Interviewer: The target is the beta-lactamase hydrolase-like protein phosphatase-like domain-containing protein from Alcaligenaceae.

Its sequence: MIETSFTQLNEDYAVAPQMSPDEVRTAAKQGFKSLLINRPDGEGGPAQPTSQEMIELAESLGMTAVYLPIISGGPTEADVEEFAIVIETLPKPVLAYCRSGNRSATTYALAVARES

The starting minibinder: QSEEERVEEKAKELVRNYYRNGGYPPGFRRELVEFYKTGSSSLFEEYFTPRELEIVRRFFRRILRRVQ

Predicted structure:
């Protein structure tokens, strides 16, 4: 059974809740070019894969991957500014995740609010 | 590829490489924020000529105009 929780916001950007290694493999097969990790390391305890583990996995599959943590309760203005710059550097389409996907979706909307 | 396109791509690669490592080395985030807030950064000045830096400043300014 193949199930994904990826929510496509537009042709360039999708969000997901916390991803597993198998879901990263699925994302690579589906043609995502970049993984953007918005969940701070440690937020979900020891069972949460580290950003470094997920970056190394994504890269082994041919994706670009970066870690830009957004603290729960965010984003801050600085988070949004950094996100806007970082998202511009990433090959598209991008898949971003945090705990639920909400921070990843909200931050993207704020970063491109003026209709890029 | 125009000079502007080449410089913008180099800037993207610089940023992407630093965020690949989760904010490591620890000073990079400060250098990036300093650059887009003030237009100057010792890190960016090591990678770009003064002419190229003006291109990068305009590029980042264009991106940040979209932010709410």
């Amino acid at each position: 059974m193949i199930e994904t929780s990826f929510t496509q916001l537009n042709e360039d950007y999708a969000v997901a809740p916390q991803m597993s290694p198998d879901e990263v493999r699925t994302a690579a097969k589906q043609g995502f070019k970049s993984l953007l990790i918005n969940r701070p390391d440690g937020e979900g305890g020891p069972a949460q894969p580290t950003s470094q583990e997920m970056i190394e996995l994504a890269e082994s599959l041919g994706m670009t991957a970066v870690y830009l943590p957004i603290i729960s309760g965010g984003p801050t203005e600085a988070d949004v500014e950094e996100f806007a710059i970082v998202i511009e550097t990433l090959p598209k389409p991008v898949l971003a995740y945090c705990r639920s996907g909400n921070r990843s979706a909200t931050t993207y909307a704020l970063a491109v609010a003026r209709e890029s | 590829q125009s000079e502007e396109e080449r410089v913008e791509e180099k800037a993207k690669e610089l940023v992407r490489n630093y965020y690949r490592n989760g904010g490591y080395p620890p000073g990079f985030r400060r250098e990036l924020v300093e650059f887009y807030k003030t237009g100057s950064s010792s890190l960016f000045e090591e990678y770009f000529t003064p002419r190229e830096l003006e291109i990068v400043r305009r590029f980042f300014r264009r991106i940040l105009r979209r932010v709410q």

Designer: Every structure and effect here comes from computational prediction, not measurement.

Interviewer: Would you keep or drop a binder with R20K and Y36F?

Designer: Drop it; predicted binding suffers. Lysine in helix 1 preserves the salt bridge to target E59, but phenylalanine in helix 2 lacks the hydroxyl that bonds to target E81. That loss may contribute, though neither substitution is isolated.

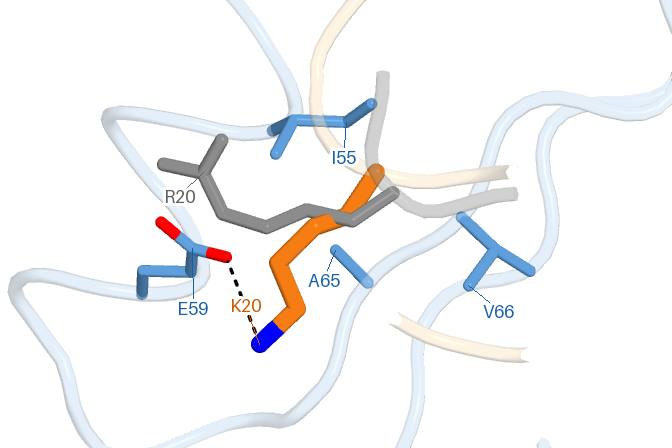
R20K near target E59 and V66, with the old side chain gray, the new orange and target residues blue. In every panel, a dashed line is a polar contact in that particular model; the discussion ignores those that don't recur across predictions.

Interviewer: How does V67M with Q68I compare with the incumbent, our best design so far?

Designer: It is predicted to bind more weakly. In the binder's tail, methionine reaches more target surface, while position 68 trades contacts with target L110 and A113 for a backbone hydrogen bond to target R114. Extra contact need not mean a better fit.

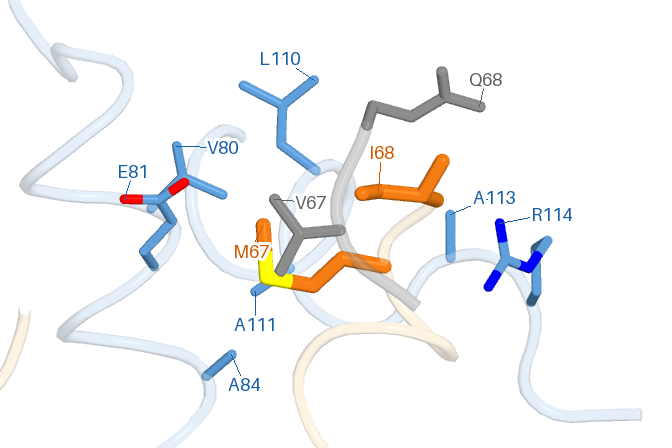
V67M and Q68I near target V80, L110, A113 and R114.

Interviewer: Would binding suffer with Y19I and K37A?

Designer: Yes, severely in the prediction, leaving no reliable placement. Binder Y19, in helix 1, normally lies against target V66, L68 and V86 and hydrogen-bonds to target E82. Isoleucine lacks its ring and hydroxyl, and alanine cannot bridge to target E81.

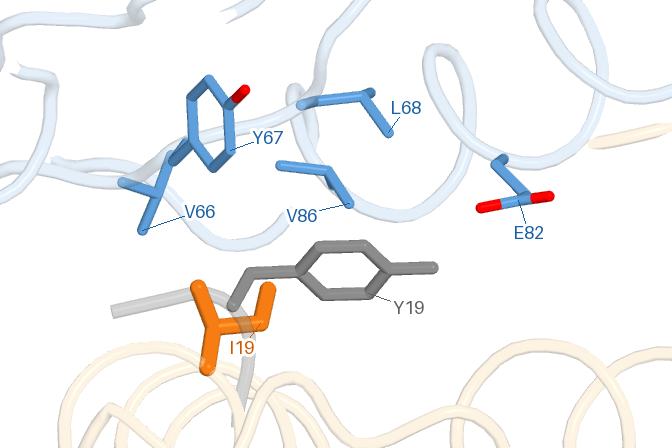
Y19I laid onto the earlier pose, near target V66, L68, E82 and V86.

Interviewer: Keep or drop G22A?

Designer: Either way; computed binding hardly shifts, so the incumbent stays. The added methyl in helix 2 meets target Q52 without evident benefit.

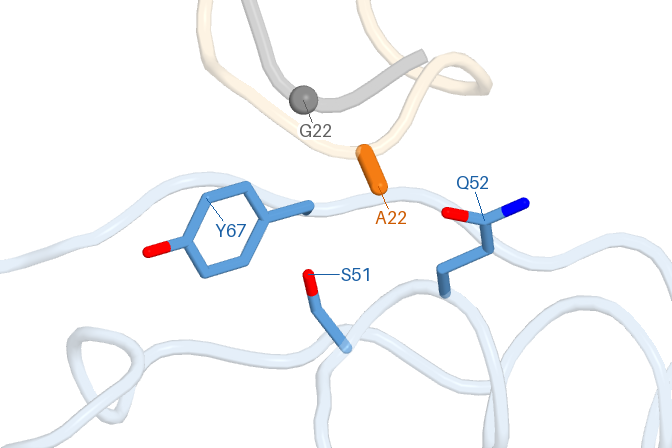
G22A near target S51, Q52 and Y67.

Interviewer: Describe how the R29Y candidate binds.

Designer: Far more weakly than the incumbent, in the model. This helix 2 arginine pairs with target D79 and E82. Tyrosine reaches target I85 but loses both salt bridges, and the binder shifts, suggesting that this acidic patch wants a positive charge.

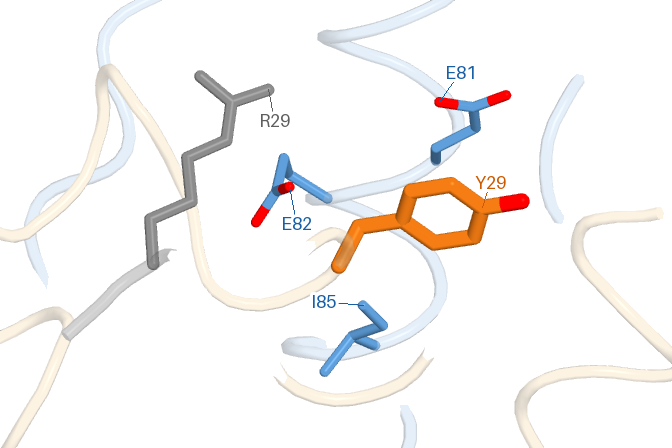
R29Y near target E81, E82 and I85, with the old binder laid onto the new pose.

Interviewer: Would R16L with K37H hurt?

Designer: Yes, predicted binding falls. Leucine in helix 1 retains target T64 but loses target T89 and L90, while histidine turns the salt bridge to target E81 into a hydrogen bond. Binder Y19 also loses its backbone bond to target Y67.

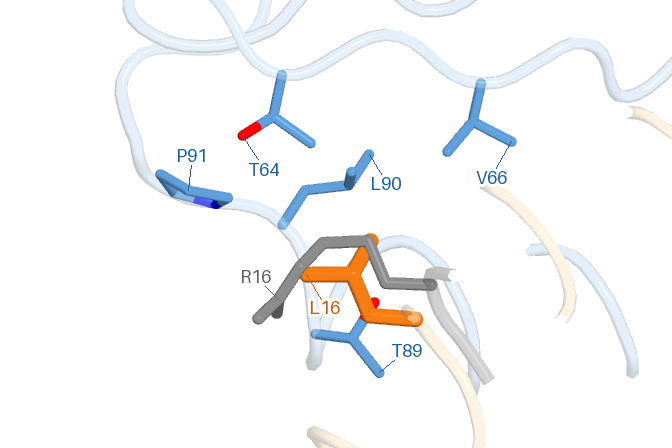
R16L near target T64, T89 and L90.

Interviewer: Would you keep R20M with L64I?

Designer: No, modelled binding drops sharply. Isoleucine in helix 4 still contacts target E81 and I85, whereas neutral methionine gives up the salt bridge to target E59, making it the likelier cause.

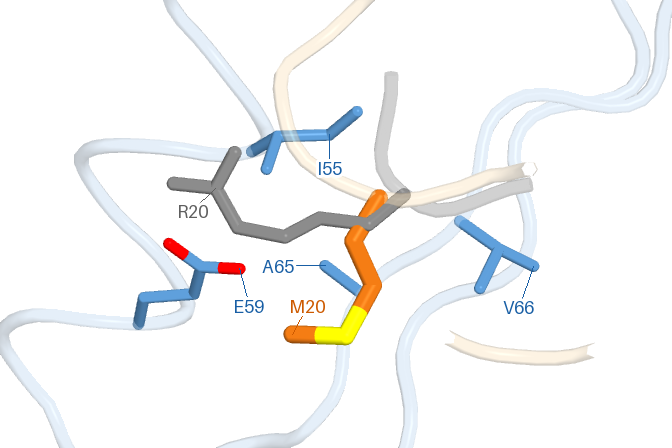
R20M near target I55, E59, A65 and V66.

Interviewer: How does Y19H with R20T compare?

Designer: Weaker binding is predicted. Histidine preserves tyrosine's hydrogen bonds but loses target L68, and short, neutral threonine only grazes target E59. Either could matter.

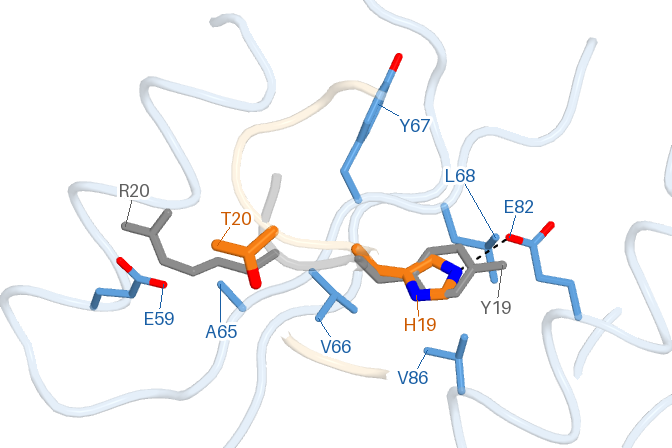
Y19H and R20T near target E59, Y67, L68 and E82.

Interviewer: Would binding suffer with G22P?

Designer: No, it is predicted to improve, making this the incumbent. Proline rests against target Y67, which glycine scarcely reaches. Its rigid ring may also steady helix 2 in a way alanine cannot.

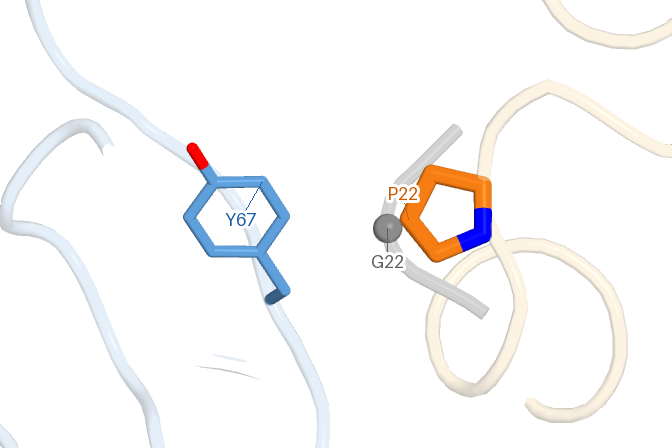
G22P beside target Y67.

Interviewer: Keep or drop V15I with P26E?

Designer: Keep both; computed binding improves. Isoleucine in helix 1 retains target T89 but loses target I85, and position 26 has no stable contact either way. Binder P22 gains target S51, Q52 and I55, which may help, but neither substitution alone can take credit.

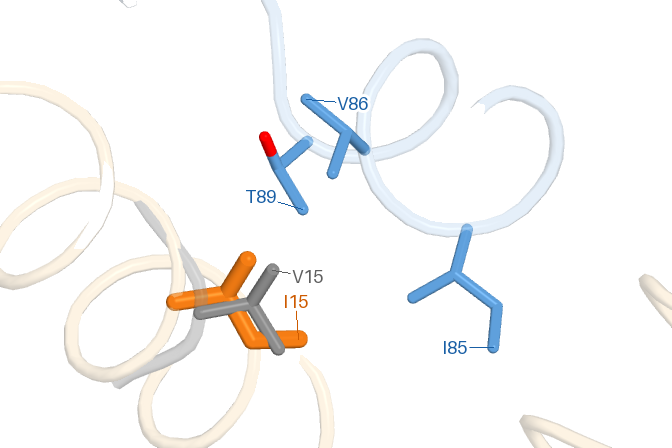
V15I near target I85, V86 and T89.

Interviewer: How does R16Y with L64F compare with that incumbent?

Designer: Predicted binding is much weaker, with no trustworthy pose. Arginine's hydrogen bond to the backbone of target T89 and leucine's fit against target E81 and I85 may be hard to reproduce with bulky rings.

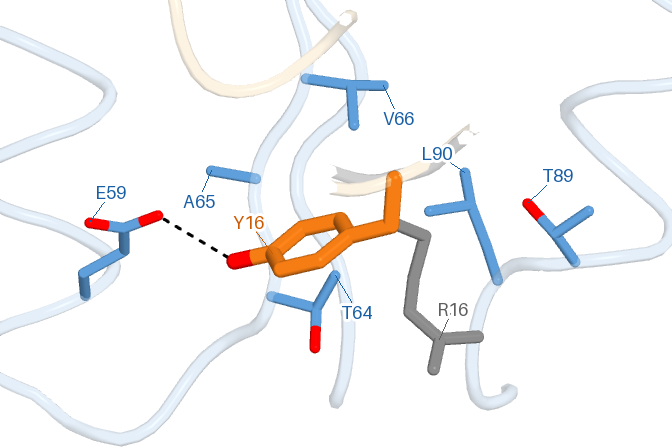
R16Y near target T64, T89 and L90.

Interviewer: Would K12N, I15V and R16K together hurt?

Designer: Yes, greatly, the model says. Asparagine still touches target T89, and valine adds contacts. Lysine, however, lies against target T64 instead of T89 and L90, suggesting that charge alone cannot replace binder R16.

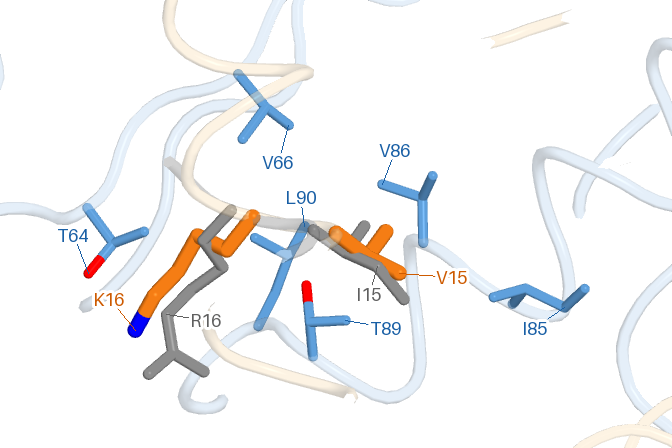
R16K and I15V near target T64, I85, T89 and L90.

Interviewer: Would you keep R20W with Q68V?

Designer: Drop it; expected binding is far weaker and the placement uncertain. Tryptophan cannot form a salt bridge with target E59. Binder Q68 bonds to target L110 through its backbone, so valine's effect is harder to infer.

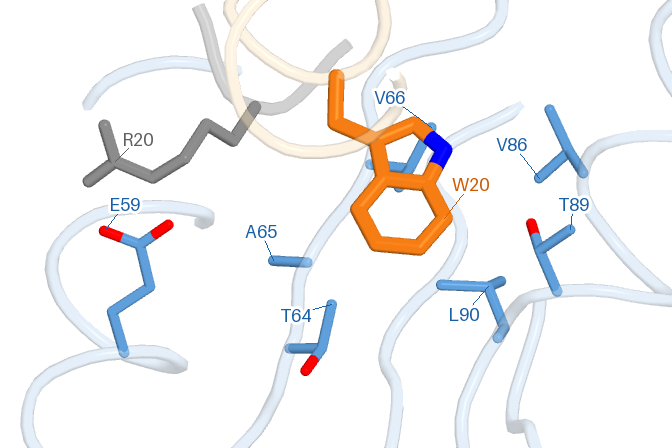
R20W near target E59, T64 and V66.

Interviewer: Describe the candidate with Y19K, R20W and F59H.

Designer: It is predicted to bind far more weakly, without a dependable pose. It replaces the tyrosine on the target's hydrophobic patch, the arginine paired with target E59 and the helix 4 ring against target E88. Their effects cannot be separated.

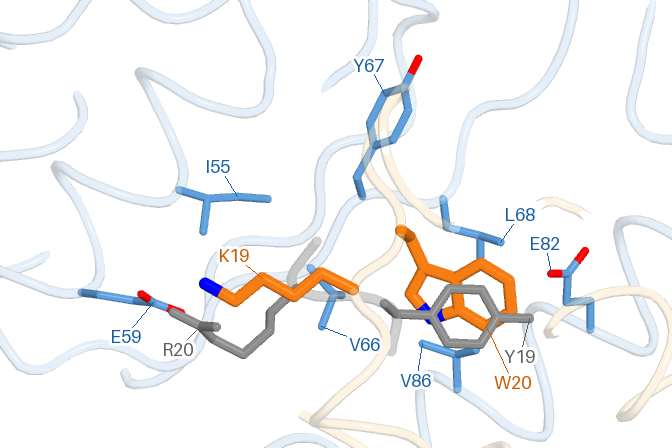
Y19K and R20W laid onto the earlier pose, near target E59, V66 and E82.

Interviewer: Would binding suffer with I15H, Y19R and R20N?

Designer: Yes, heavily in the prediction, and no clear arrangement emerges. More polar side chains probably suit the surface around target V66, V86 and T89 poorly, and asparagine offers target E59 no charge.

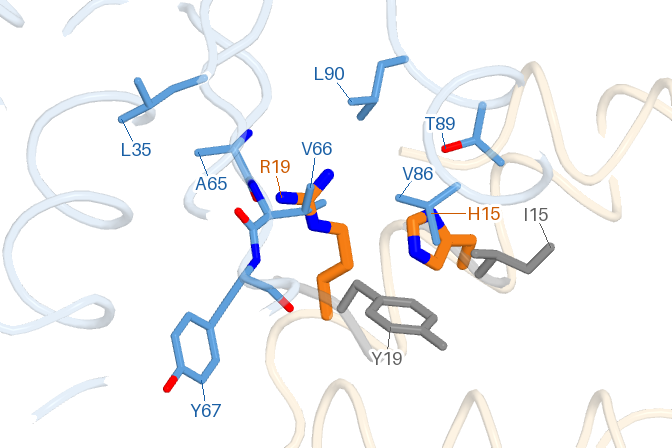
Y19R and I15H laid onto the earlier pose, near target V66, V86 and T89.

Interviewer: Keep or drop P25R, V33S and T38N?

Designer: Keep all three; predicted binding improves. Of these helix 2 positions, only 25 gains steady contacts, lying against target P69 and forming a salt bridge with target E82. That plausibly helps, though it is not isolated. The gain comes despite binder K37 losing its bridge to target E81.

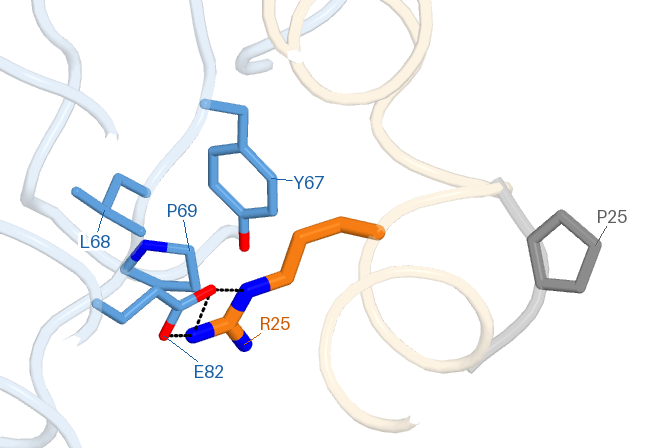
P25R near target P69 and E82, with the old binder laid onto the new pose.

Interviewer: How does combining I15V, R25E and Y36R compare?

Designer: Modelled binding is weaker than the new incumbent's. Glutamate forfeits the bridge to target E82, and arginine bridges to target E81 but loses tyrosine's contact with target I85. Valine's added contacts apparently do not compensate.

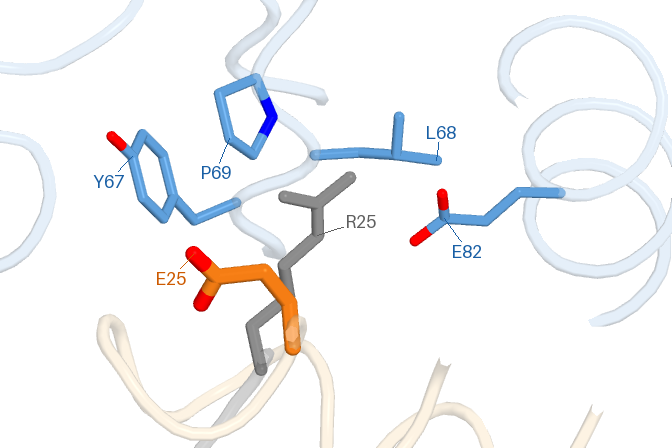
R25E near target Y67, P69 and E82.

Interviewer: Would K12R with I15Q hurt?

Designer: Yes, predicted binding falls steeply, with no convincing pose. Both original residues touch target T89. Polar glutamine may disrupt hydrophobic packing there, but the contacts cannot settle the cause.

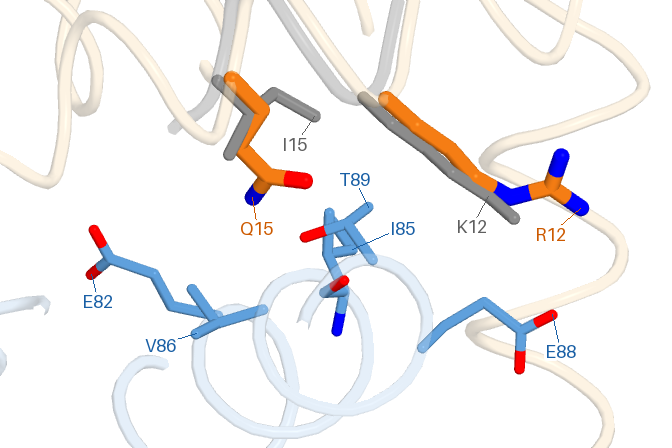
I15Q and K12R near target I85, V86 and T89.

Interviewer: Would you keep R20V with R25K?

Designer: Drop it; computed binding suffers. Valine only brushes target E59, and lysine bonds to the backbone of target Y67 instead of pairing with target E82. Losing both salt bridges probably contributes, and binder R16 and Y19 lose contacts too.

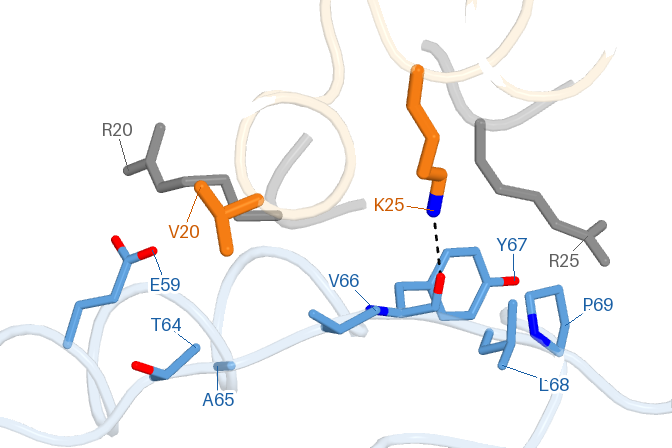
R20V and R25K near target E59, Y67 and P69.

Interviewer: Which design is best overall?

Designer: The one carrying V15I, G22P, P25R, P26E, V33S and T38N, predicted to bind far better than the start, with a confidently modelled interface.

Its sequence: QSEEERVEEKAKELIRNYYRNPGYREGFRRELSEFYKNGSSSLFEEYFTPRELEIVRRFFRRILRRVQ

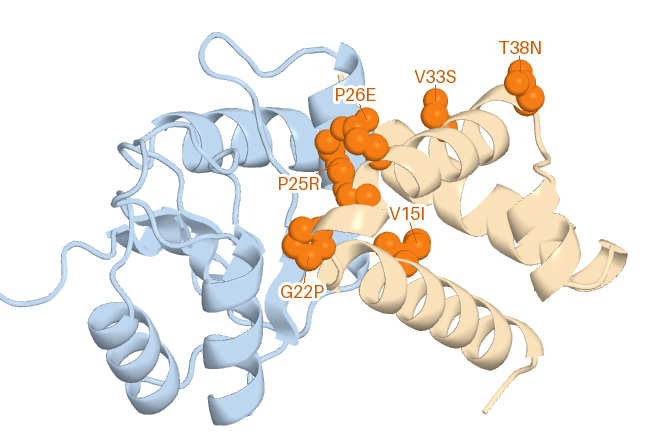
The final complex, with the target pale blue, the binder pale orange and changed side chains as orange spheres.

Interviewer: What does this target want from a binder?

Designer: The predictions favor arginines facing its acidic residues: binder R20 at target E59, binder R25 at target E82, and binder R29 at target D79 and E82. They also favor binder Y19 for combined packing and hydrogen bonding, binder I15 and R16 against target T89, and proline at binder position 22 against target Y67.

Around target I85, the model places binder L32, Y36, F60, I63 and L64, all aliphatic or aromatic. That tyrosine also bonds to target E81, while binder R66 pairs with target E88.

The predictions argue against replacing binder R16, Y19, R20 or R29, or assuming that lysine can stand in for arginine. The evidence is cleanest at binder positions 22 and 29, since the other substitutions come in combinations.